Q: The target is S-protein homolog, from Citrus, and what stands out at its binding site is a tryptophan in a strand crowded with other aromatic residues. The binder is an antibody Fv. These are the starting chains, with residues numbered sequentially along each one.
Target sequence: MSSGQEIRYFPGLRTTFDEYIINGINSSDKPLFIHCQSRDDDLGEHYLKAGEDFHWHFWVNFFRTTLFFCHMKWEDKETRFDVFTAGKEGKKCDKTGNVYWLVQESGFYLSDDKSSWSKQYDWP
Starting design, heavy chain then light chain: VH: QVQLQQPGAELVKPGASVKLSCKASGYTFTDYDIHWVKQRPGHGLEWIGEIITESGDTNYNEKIQKKATLTADKSSSTAFMQLSSLTSEDSAVYYCARLADLGSLDVWGAGTTVTVSS VL: DILLTQSPAILSVSPGERVSFSCRASQSIDKSLHWYQQRTNGSPRLLIKYANLLESGIPSRFSGSGSGTDFTLSINSVESEDIANYYCQQGYSLRITFGSGTKLEIK

Backbone model:
Amino acid sequence: MSSGQEIRYFPGLRTTFDEYIINGINSSDKPLFIHCQSRDDDLGEHYLKAGEDFHWHFWVNFFRTTLFFCHMKWEDKETRFDVFTAGKEGKKCDKTGNVYWLVQESGFYLSDDKSSWSKQYDWP
Amino acid sequence: QVQLQQPGAELVKPGASVKLSCKASGYTFTDYDIHWVKQRPGHGLEWIGEIITESGDTNYNEKIQKKATLTADKSSSTAFMQLSSLTSEDSAVYYCARLADLGSLDVWGAGTTVTVSS
Amino acid sequence: DILLTQSPAILSVSPGERVSFSCRASQSIDKSLHWYQQRTNGSPRLLIKYANLLESGIPSRFSGSGSGTDFTLSINSVESEDIANYYCQQGYSLRITFGSGTKLEIK
Repeated sequence: MSSGQEIRYFPGLRTTFDEYIINGINSSDKPLFIHCQSRDDDLGEHYLKAGEDFHWHFWVNFFRTTLFFCHMKWEDKETRFDVFTAGKEGKKCDKTGNVYWLVQESGFYLSDDKSSWSKQYDWP
Repeated sequence: QVQLQQPGAELVKPGASVKLSCKASGYTFTDYDIHWVKQRPGHGLEWIGEIITESGDTNYNEKIQKKATLTADKSSSTAFMQLSSLTSEDSAVYYCARLADLGSLDVWGAGTTVTVSS
Repeated sequence: DILLTQSPAILSVSPGERVSFSCRASQSIDKSLHWYQQRTNGSPRLLIKYANLLESGIPSRFSGSGSGTDFTLSINSVESEDIANYYCQQGYSLRITFGSGTKLEIK
């Protein structure tokens, strides 16, 4: 395994991104609760209706740290995970600068263009 | 306590160079990029450029004459700005500040007043 | 460059009054707009980040609002210590920019 320097630095990675958390649970009128944070910033608590998103614009300060994580609840389901790290979402979404998370009953899907989706997690 | 420490004043002659320091304490230096901002007396704030403290990569304001060279020393947790070929228009307060992830400058140094006088 | 236009250049109010500062961006910057206070002989101090998030340690009389191109900083009851210049700054583009500032004076 190489040193952490390969993982810590991505020269040429975009300096800024836009991140979207999208409530894709269309089968219910119950809202999706989200609470997203970084080390320095608490983006607040939000309740998303079906089809709504919460999004923010941010700088990648750098490559070794988790930049954002979200706590998500829908009905009796609850989870927490990192929604942005430079080495995963940053690298995957570098071409467009857009990080889309689609939240569905079936789980959590990641895309950089809203056309090609990759399932990342299930609800626990 | 998070701080960026800058010397208070520098008096220099026209045509000379000066190297301004910005020493970080209370946080991990390489976790935040350092930005430099110029303020002439009675004027607003002008962005000079940034340095990525971990890599040493820099980005400069292309809309102004390049006077500054930015460097960083990870071992001393210190960022530097060298100003060259100084004229009276370079007399100003020069601030360093660190960039937070939402794009704000959350911690500022007290600034170094550079006076260019013969 | 994203131009930030602050108005008015000078606000003159009495202690205890509500005051509002305006910043308009030349293009949409979503909520990537930050507000700073600079007292005479002081360095800038972050007050409000990301349009409406109050920075830790800043008095609750300060608040921010807006999205897109039009942004407002408000002080709901001005105190003498609030005499300062106030600047907006956008963090949307790689080349950050500042507004020209609004000076707050107490009558």
What surrounds that tryptophan?

A: It is Trp59, which shares its strand with His55, Trp56, His57 and Phe58. Nearby loops supply Tyr9, Phe10, Asn61 and Phe62, plus an acidic run from Asp40 to Asp42. At the start, heavy-chain Leu99 and light-chain Leu94 and Ile96 all rest against Trp59. Every structure and every outcome discussed here is computed; none has been measured.

Q: Light-chain Tyr92, in CDR-L3, sits over the target's His57. What does Y92K do?

A: The calculation disfavors this design, so the start remains the reference. Tyr92 contacts His57 and also hydrogen-bonds to it through its own backbone. Lys92 keeps both and adds a salt bridge with the target's Asp18. Presumably the new charge does not repay the loss of an aromatic ring beside His57.

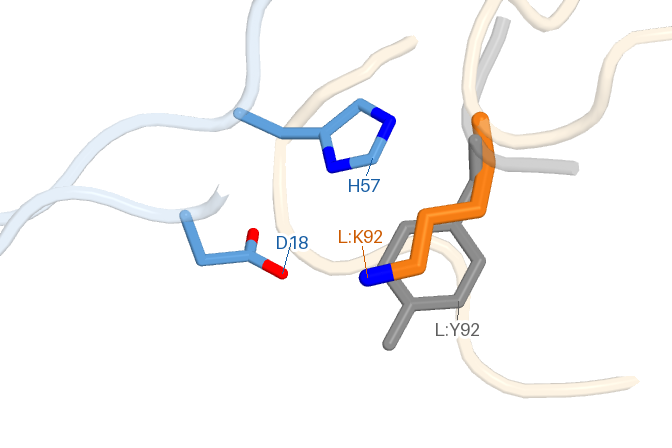
Light-chain Y92K, with the old side chain gray, the new one orange, and target residues Asp18 and His57 blue. Here and below, any dashes link polar atoms that lie close in one sampled model; the text follows the consensus of the predictions, so the two can differ.

Q: Heavy-chain Asp101, in CDR-H3, lies near the target's Asp40 and Asp41. What about D101E?

A: Predicted affinity rises, and Glu101 is carried into the new reference. The listed contacts do not explain it: both residues hydrogen-bond to Ser38, pair backbone to backbone with Trp59, and sit close to the like charges of Asp40 and Asp41.

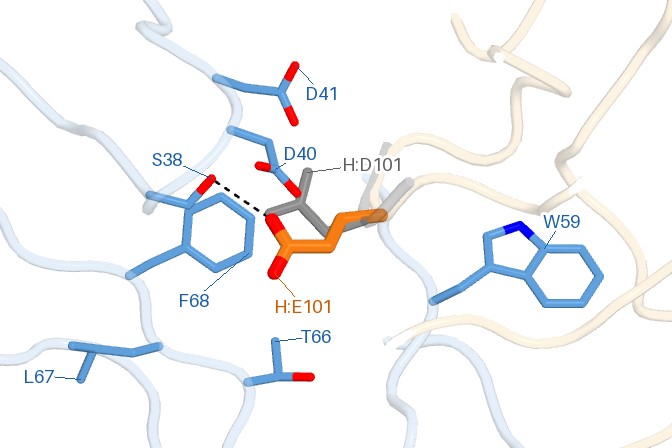
Heavy-chain D101E, with target residues Ser38, Asp40, Asp41, Trp59, Thr66, Leu67 and Phe68.

Q: Next come three edits together: heavy-chain L102H in CDR-H3, light-chain K49Y in the framework, and light-chain Y92E. How does L102H + K49Y + Y92E fare?

A: It is predicted to destabilize the complex severely, and the reference stands. In the reference, Leu102 lies against Asp41 and Leu43, Lys49 forms a salt bridge with Asp41, and Tyr92 covers His57. The model cannot place the edited design reliably, so no new contacts can be read. Losing lysine's positive charge opposite Asp41 may contribute, but the three edits are not separated.

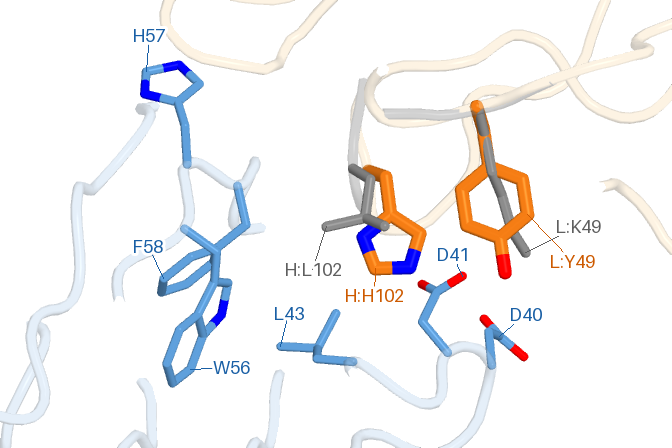
Heavy-chain L102H and light-chain K49Y, laid onto the earlier design's pose, with target residues Asp40, Asp41, Leu43, Trp56, His57 and Phe58.

Q: Two CDR-H2 positions now change, E50Y + S55L, both heavy-chain. What follows?

A: Predicted affinity falls, so neither edit is kept. Glu50 has a salt bridge with the target's Arg14; Tyr50 only grazes Ile7 and Tyr9. Leu55 does gain contact with Tyr9, Phe10 and Phe62, where Ser55 had nothing steady. The binder also shifts, and light-chain Ile96 leaves Trp59. One plausible cost is the lost charge pairing with Arg14, though the pair was tested only together.

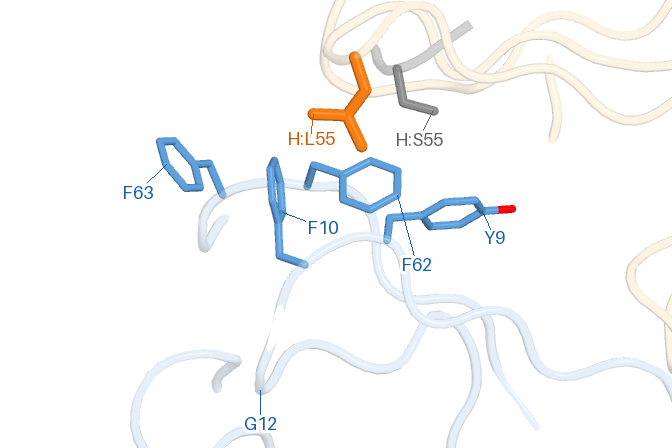
Heavy-chain S55L, with target residues Tyr9, Phe10, Gly12, Phe62 and Phe63.

Q: Heavy-chain Leu99, in CDR-H3, meets Trp59, while light-chain Ser32, in CDR-L1, lies near His57. What does L99F + S32W do?

A: It is expected to reduce affinity greatly, and the reference is unchanged. Leu99 rests on Trp59 and Ser32 makes only slight contact with His57. No dependable placement comes back for Phe99 or Trp32, so the contacts give no reason. Tryptophan is far bulkier than serine, which may be hard to fit, but this design cannot assign the blame.

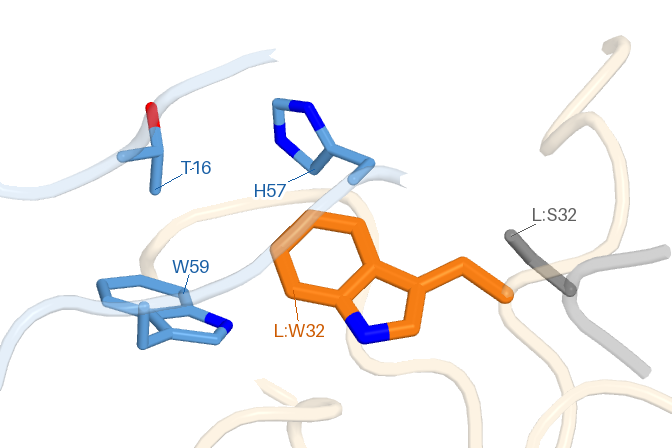
Light-chain S32W, with target residues Thr16, His57 and Trp59.

Q: Three light-chain edits follow: D30E in CDR-L1, with Y92V and S93A in CDR-L3. How does D30E + Y92V + S93A come out?

A: The calculation strongly disfavors it, and all three are dropped. Glu30 keeps Asp30's hydrogen bond to His55 and is no longer listed close to Asp18's like charge. Val92, however, loses both the backbone hydrogen bond and the firm contact with His57, while position 93 scarcely meets Trp59 either way. The weaker hold on His57 probably matters, since valine lacks tyrosine's ring, but the edits are not isolated.

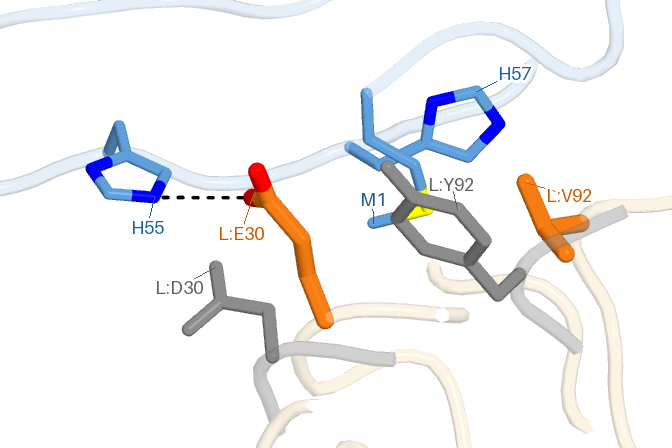
Light-chain Y92V and D30E, with target residues Met1, His55 and His57.

Q: Heavy-chain Asp31, in CDR-H1, faces the target's Arg39. What happens with D31H + L99F?

A: This design is predicted to boost binding, and both edits enter the reference. Asp31 gives up its salt bridge with Arg39 and its contact with Arg64; His31 lies against Phe63 instead. Phe99 stays on Trp59, as Leu99 did. Two added aromatic rings plausibly suit this aromatic surface, though which edit helps is unresolved. L99F also appeared in the failed pairing with S32W, so its partner may matter.

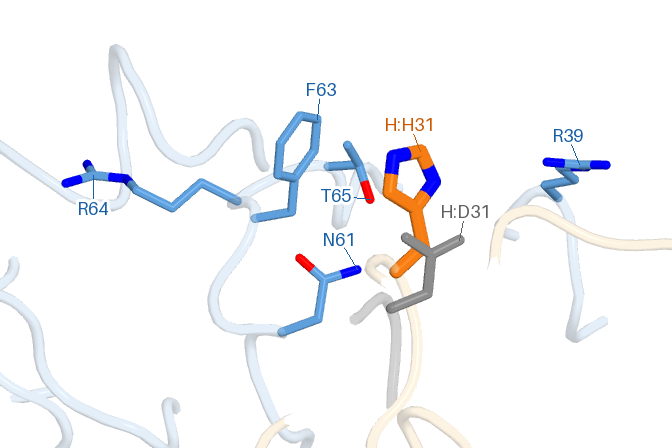
Heavy-chain D31H, with target residues Arg39, Asn61, Phe63, Arg64 and Thr65.

Q: With those in place, what does heavy-chain E101D do?

A: It is predicted to destabilize the complex badly, and Glu101 stays. Asp101 retains the hydrogen bond to Ser38 and the backbone pairing with Trp59, but loses Glu101's contact with Asp41 and Phe68. The shorter side chain probably reaches too little of the target, which agrees with the earlier gain from D101E.

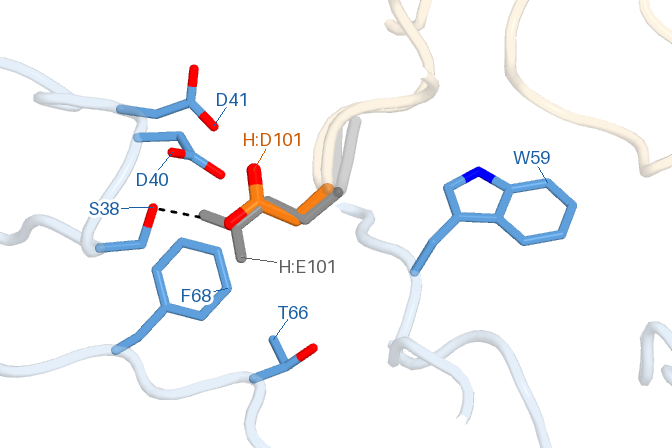
Heavy-chain E101D, with target residues Ser38, Asp40, Asp41, Trp59, Thr66 and Phe68.

Q: Heavy-chain Asp33, in CDR-H1, has no steady target contact. What about D33W + E101N?

A: Predicted affinity rises again, and both edits become part of the reference. Trp33 now covers Thr15, Trp59 and Asn61, and its side chain hydrogen-bonds to Asn61's backbone. Asn101 gives up Ser38 but keeps the backbone pairing with Trp59, while its side chain hydrogen-bonds to Trp59's backbone and to Thr66. Removing a negative charge near Asp40 and Asp41 likely helps too, though the two edits are not separated.

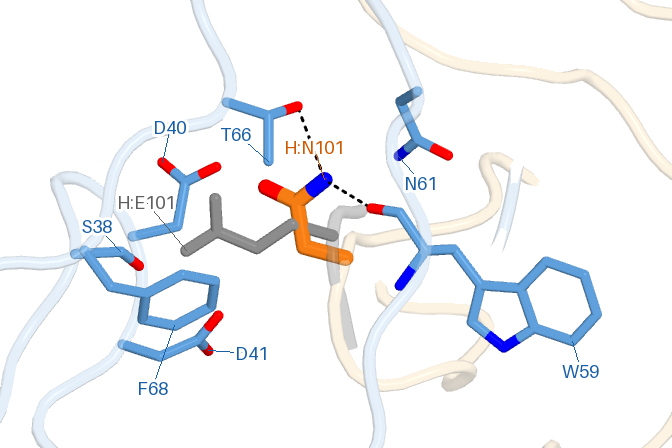
Heavy-chain E101N, with target residues Ser38, Asp40, Asp41, Trp59, Asn61, Thr66 and Phe68.

Q: Heavy-chain Ile52, in CDR-H2, lies near Ile7 and Tyr9. And I52A?

A: Predicted affinity is essentially unchanged, so the reference keeps Ile52. Ala52 actually settles against Tyr9, and heavy-chain Trp33, Glu50 and Asp57 gain contacts there as well. The smaller side chain may open room around Tyr9, yet those contacts bring no clear predicted gain.

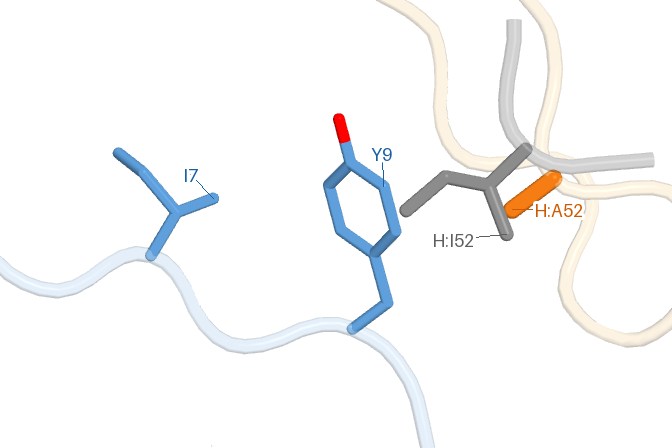
Heavy-chain I52A, with target residues Ile7 and Tyr9.

Q: Now heavy-chain His31 and light-chain Gly91, in CDR-L3, change together. What does H31A + G91T do?

A: It is predicted to diminish binding, and neither edit is retained. His31 touches Phe62 and Thr65; Ala31 keeps only Phe62. Thr91 loses Gly91's backbone hydrogen bond to Trp59, and light-chain Tyr92 loses its own to His57. Alanine's smaller surface and the missing hydrogen bonds may both contribute.

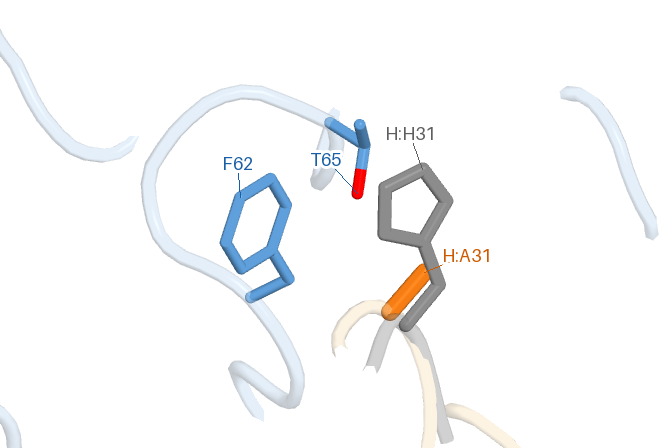
Heavy-chain H31A, with target residues Phe62 and Thr65.

Q: Heavy-chain Ala100, in CDR-H3, lies by Asn61. What is the effect of A100T?

A: The calculation sees practically no difference, and Ala100 stays in the reference. Thr100 makes only light contact with Trp59 and Asn61, much as alanine did with Asn61. Asn101 loses its hydrogen bond to Thr66, apparently without a noticeable penalty.

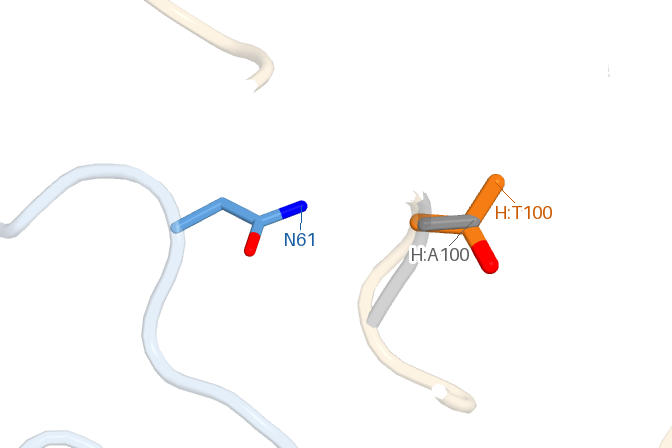
Heavy-chain A100T, with target residue Asn61.

Q: What if heavy-chain I52A and A100T are combined with light-chain S93K, in CDR-L3?

A: I52A + A100T + S93K is favored by the calculation, and all three are carried forward. Ala52 again rests on Tyr9, joined by Trp33 and by Glu50, which also hydrogen-bonds to it. Thr100 and Lys93 make only slight contact. The first two edits were each neutral alone, so the gain may come from S93K or from the combination; the contacts do not settle it.

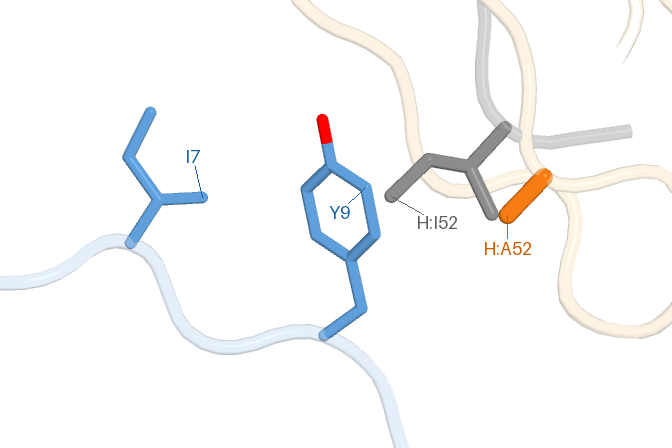
Heavy-chain I52A, with target residues Ile7 and Tyr9.

Q: Light-chain Tyr50, in CDR-L2, sits against Trp56. What does Y50M + K93W do, both in the light chain?

A: Predicted affinity drops sharply, and the reference holds. Tyr50 covers Trp56 and its side chain hydrogen-bonds to His57's backbone; Met50 merely brushes both residues. Position 93 stays marginal at Trp59. Methionine has neither the ring nor the hydroxyl, a likely part of the loss, though K93W is not tested separately.

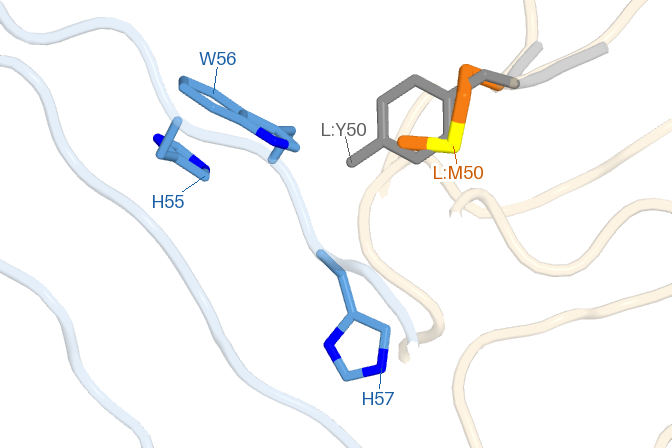
Light-chain Y50M, with target residues His55, Trp56 and His57.

Q: Heavy-chain Thr58, in CDR-H2, is near Tyr9, and Asn101 is at Trp59. How does T58L + N101F fare?

A: It is expected to reduce affinity heavily, so both edits are rejected. Phe101 keeps the backbone pairing with Trp59 and touches Asn61 and Thr66, but loses Asn101's side-chain hydrogen bond to Trp59's backbone. Leu58 has no steady contact, and Trp33 lets go of Asn61. Phenylalanine cannot replace asparagine's polar group, a probable factor in a result the two edits share.

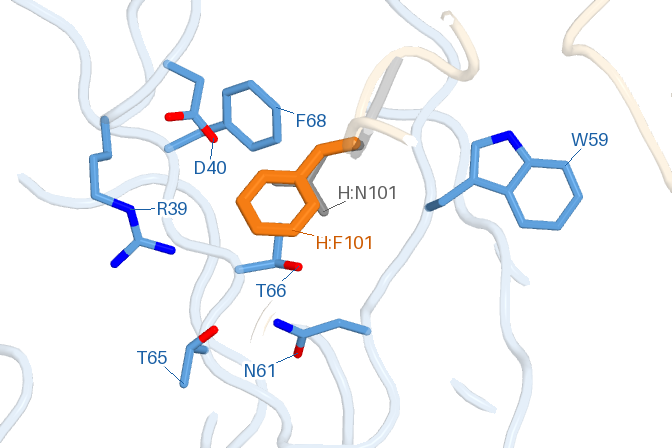
Heavy-chain N101F, with target residues Arg39, Asp40, Trp59, Asn61, Thr65, Thr66 and Phe68.

Q: Which design ends up best overall?

A: The one that took in I52A + A100T + S93K. Relative to the start, it carries heavy-chain D31H, D33W, I52A, L99F, A100T and D101N, plus light-chain S93K. Its predicted affinity is far above the start's.
Best design, heavy chain then light chain: VH: QVQLQQPGAELVKPGASVKLSCKASGYTFTHYWIHWVKQRPGHGLEWIGEIATESGDTNYNEKIQKKATLTADKSSSTAFMQLSSLTSEDSAVYYCARFTNLGSLDVWGAGTTVTVSS VL: DILLTQSPAILSVSPGERVSFSCRASQSIDKSLHWYQQRTNGSPRLLIKYANLLESGIPSRFSGSGSGTDFTLSINSVESEDIANYYCQQGYKLRITFGSGTKLEIK

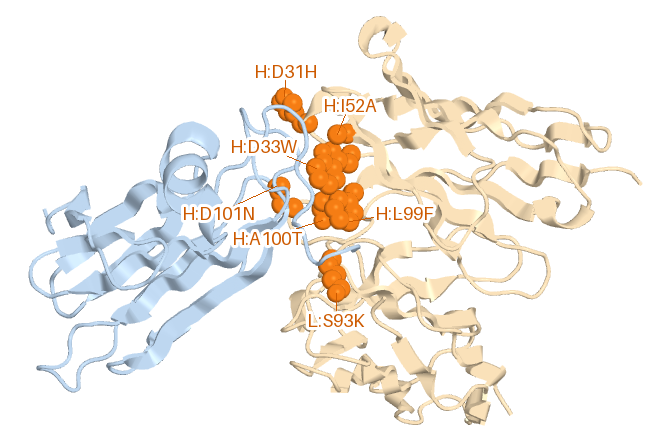
The whole final complex, with the target pale blue, the binder pale orange, and side chains that differ from the start as orange spheres.

Q: So what does this target want from a binder?

A: The predictions favor aromatic cover around Trp59, backed by well-placed polar groups. In the heavy chain, Phe99 and Trp33 lie on Trp59, and His31 meets Phe62 and Thr65; each arrived with another edit, so individual credit is uncertain. Position 101 wants a polar side chain that suits its surroundings: glutamate beats aspartate, asparagine does well alongside Trp33, and phenylalanine appears only in a poor pair. Glu50 is worth keeping for Tyr9, whereas positions 52 and 100 tolerate small changes.

In the light chain, the predictions favor keeping Tyr92 on His57, since lysine alone is worse and glutamate and valine appear only in failed combinations. Tyr50 for Trp56 and His57, Lys49 for Asp41, and Gly91 for its backbone bond to Trp59 also look worth keeping, though their replacements were never tested alone. What to avoid is trading these aromatic or hydrogen-bonding contacts for side chains that cannot replace them, or placing needless negative charge beside Asp40 and Asp41.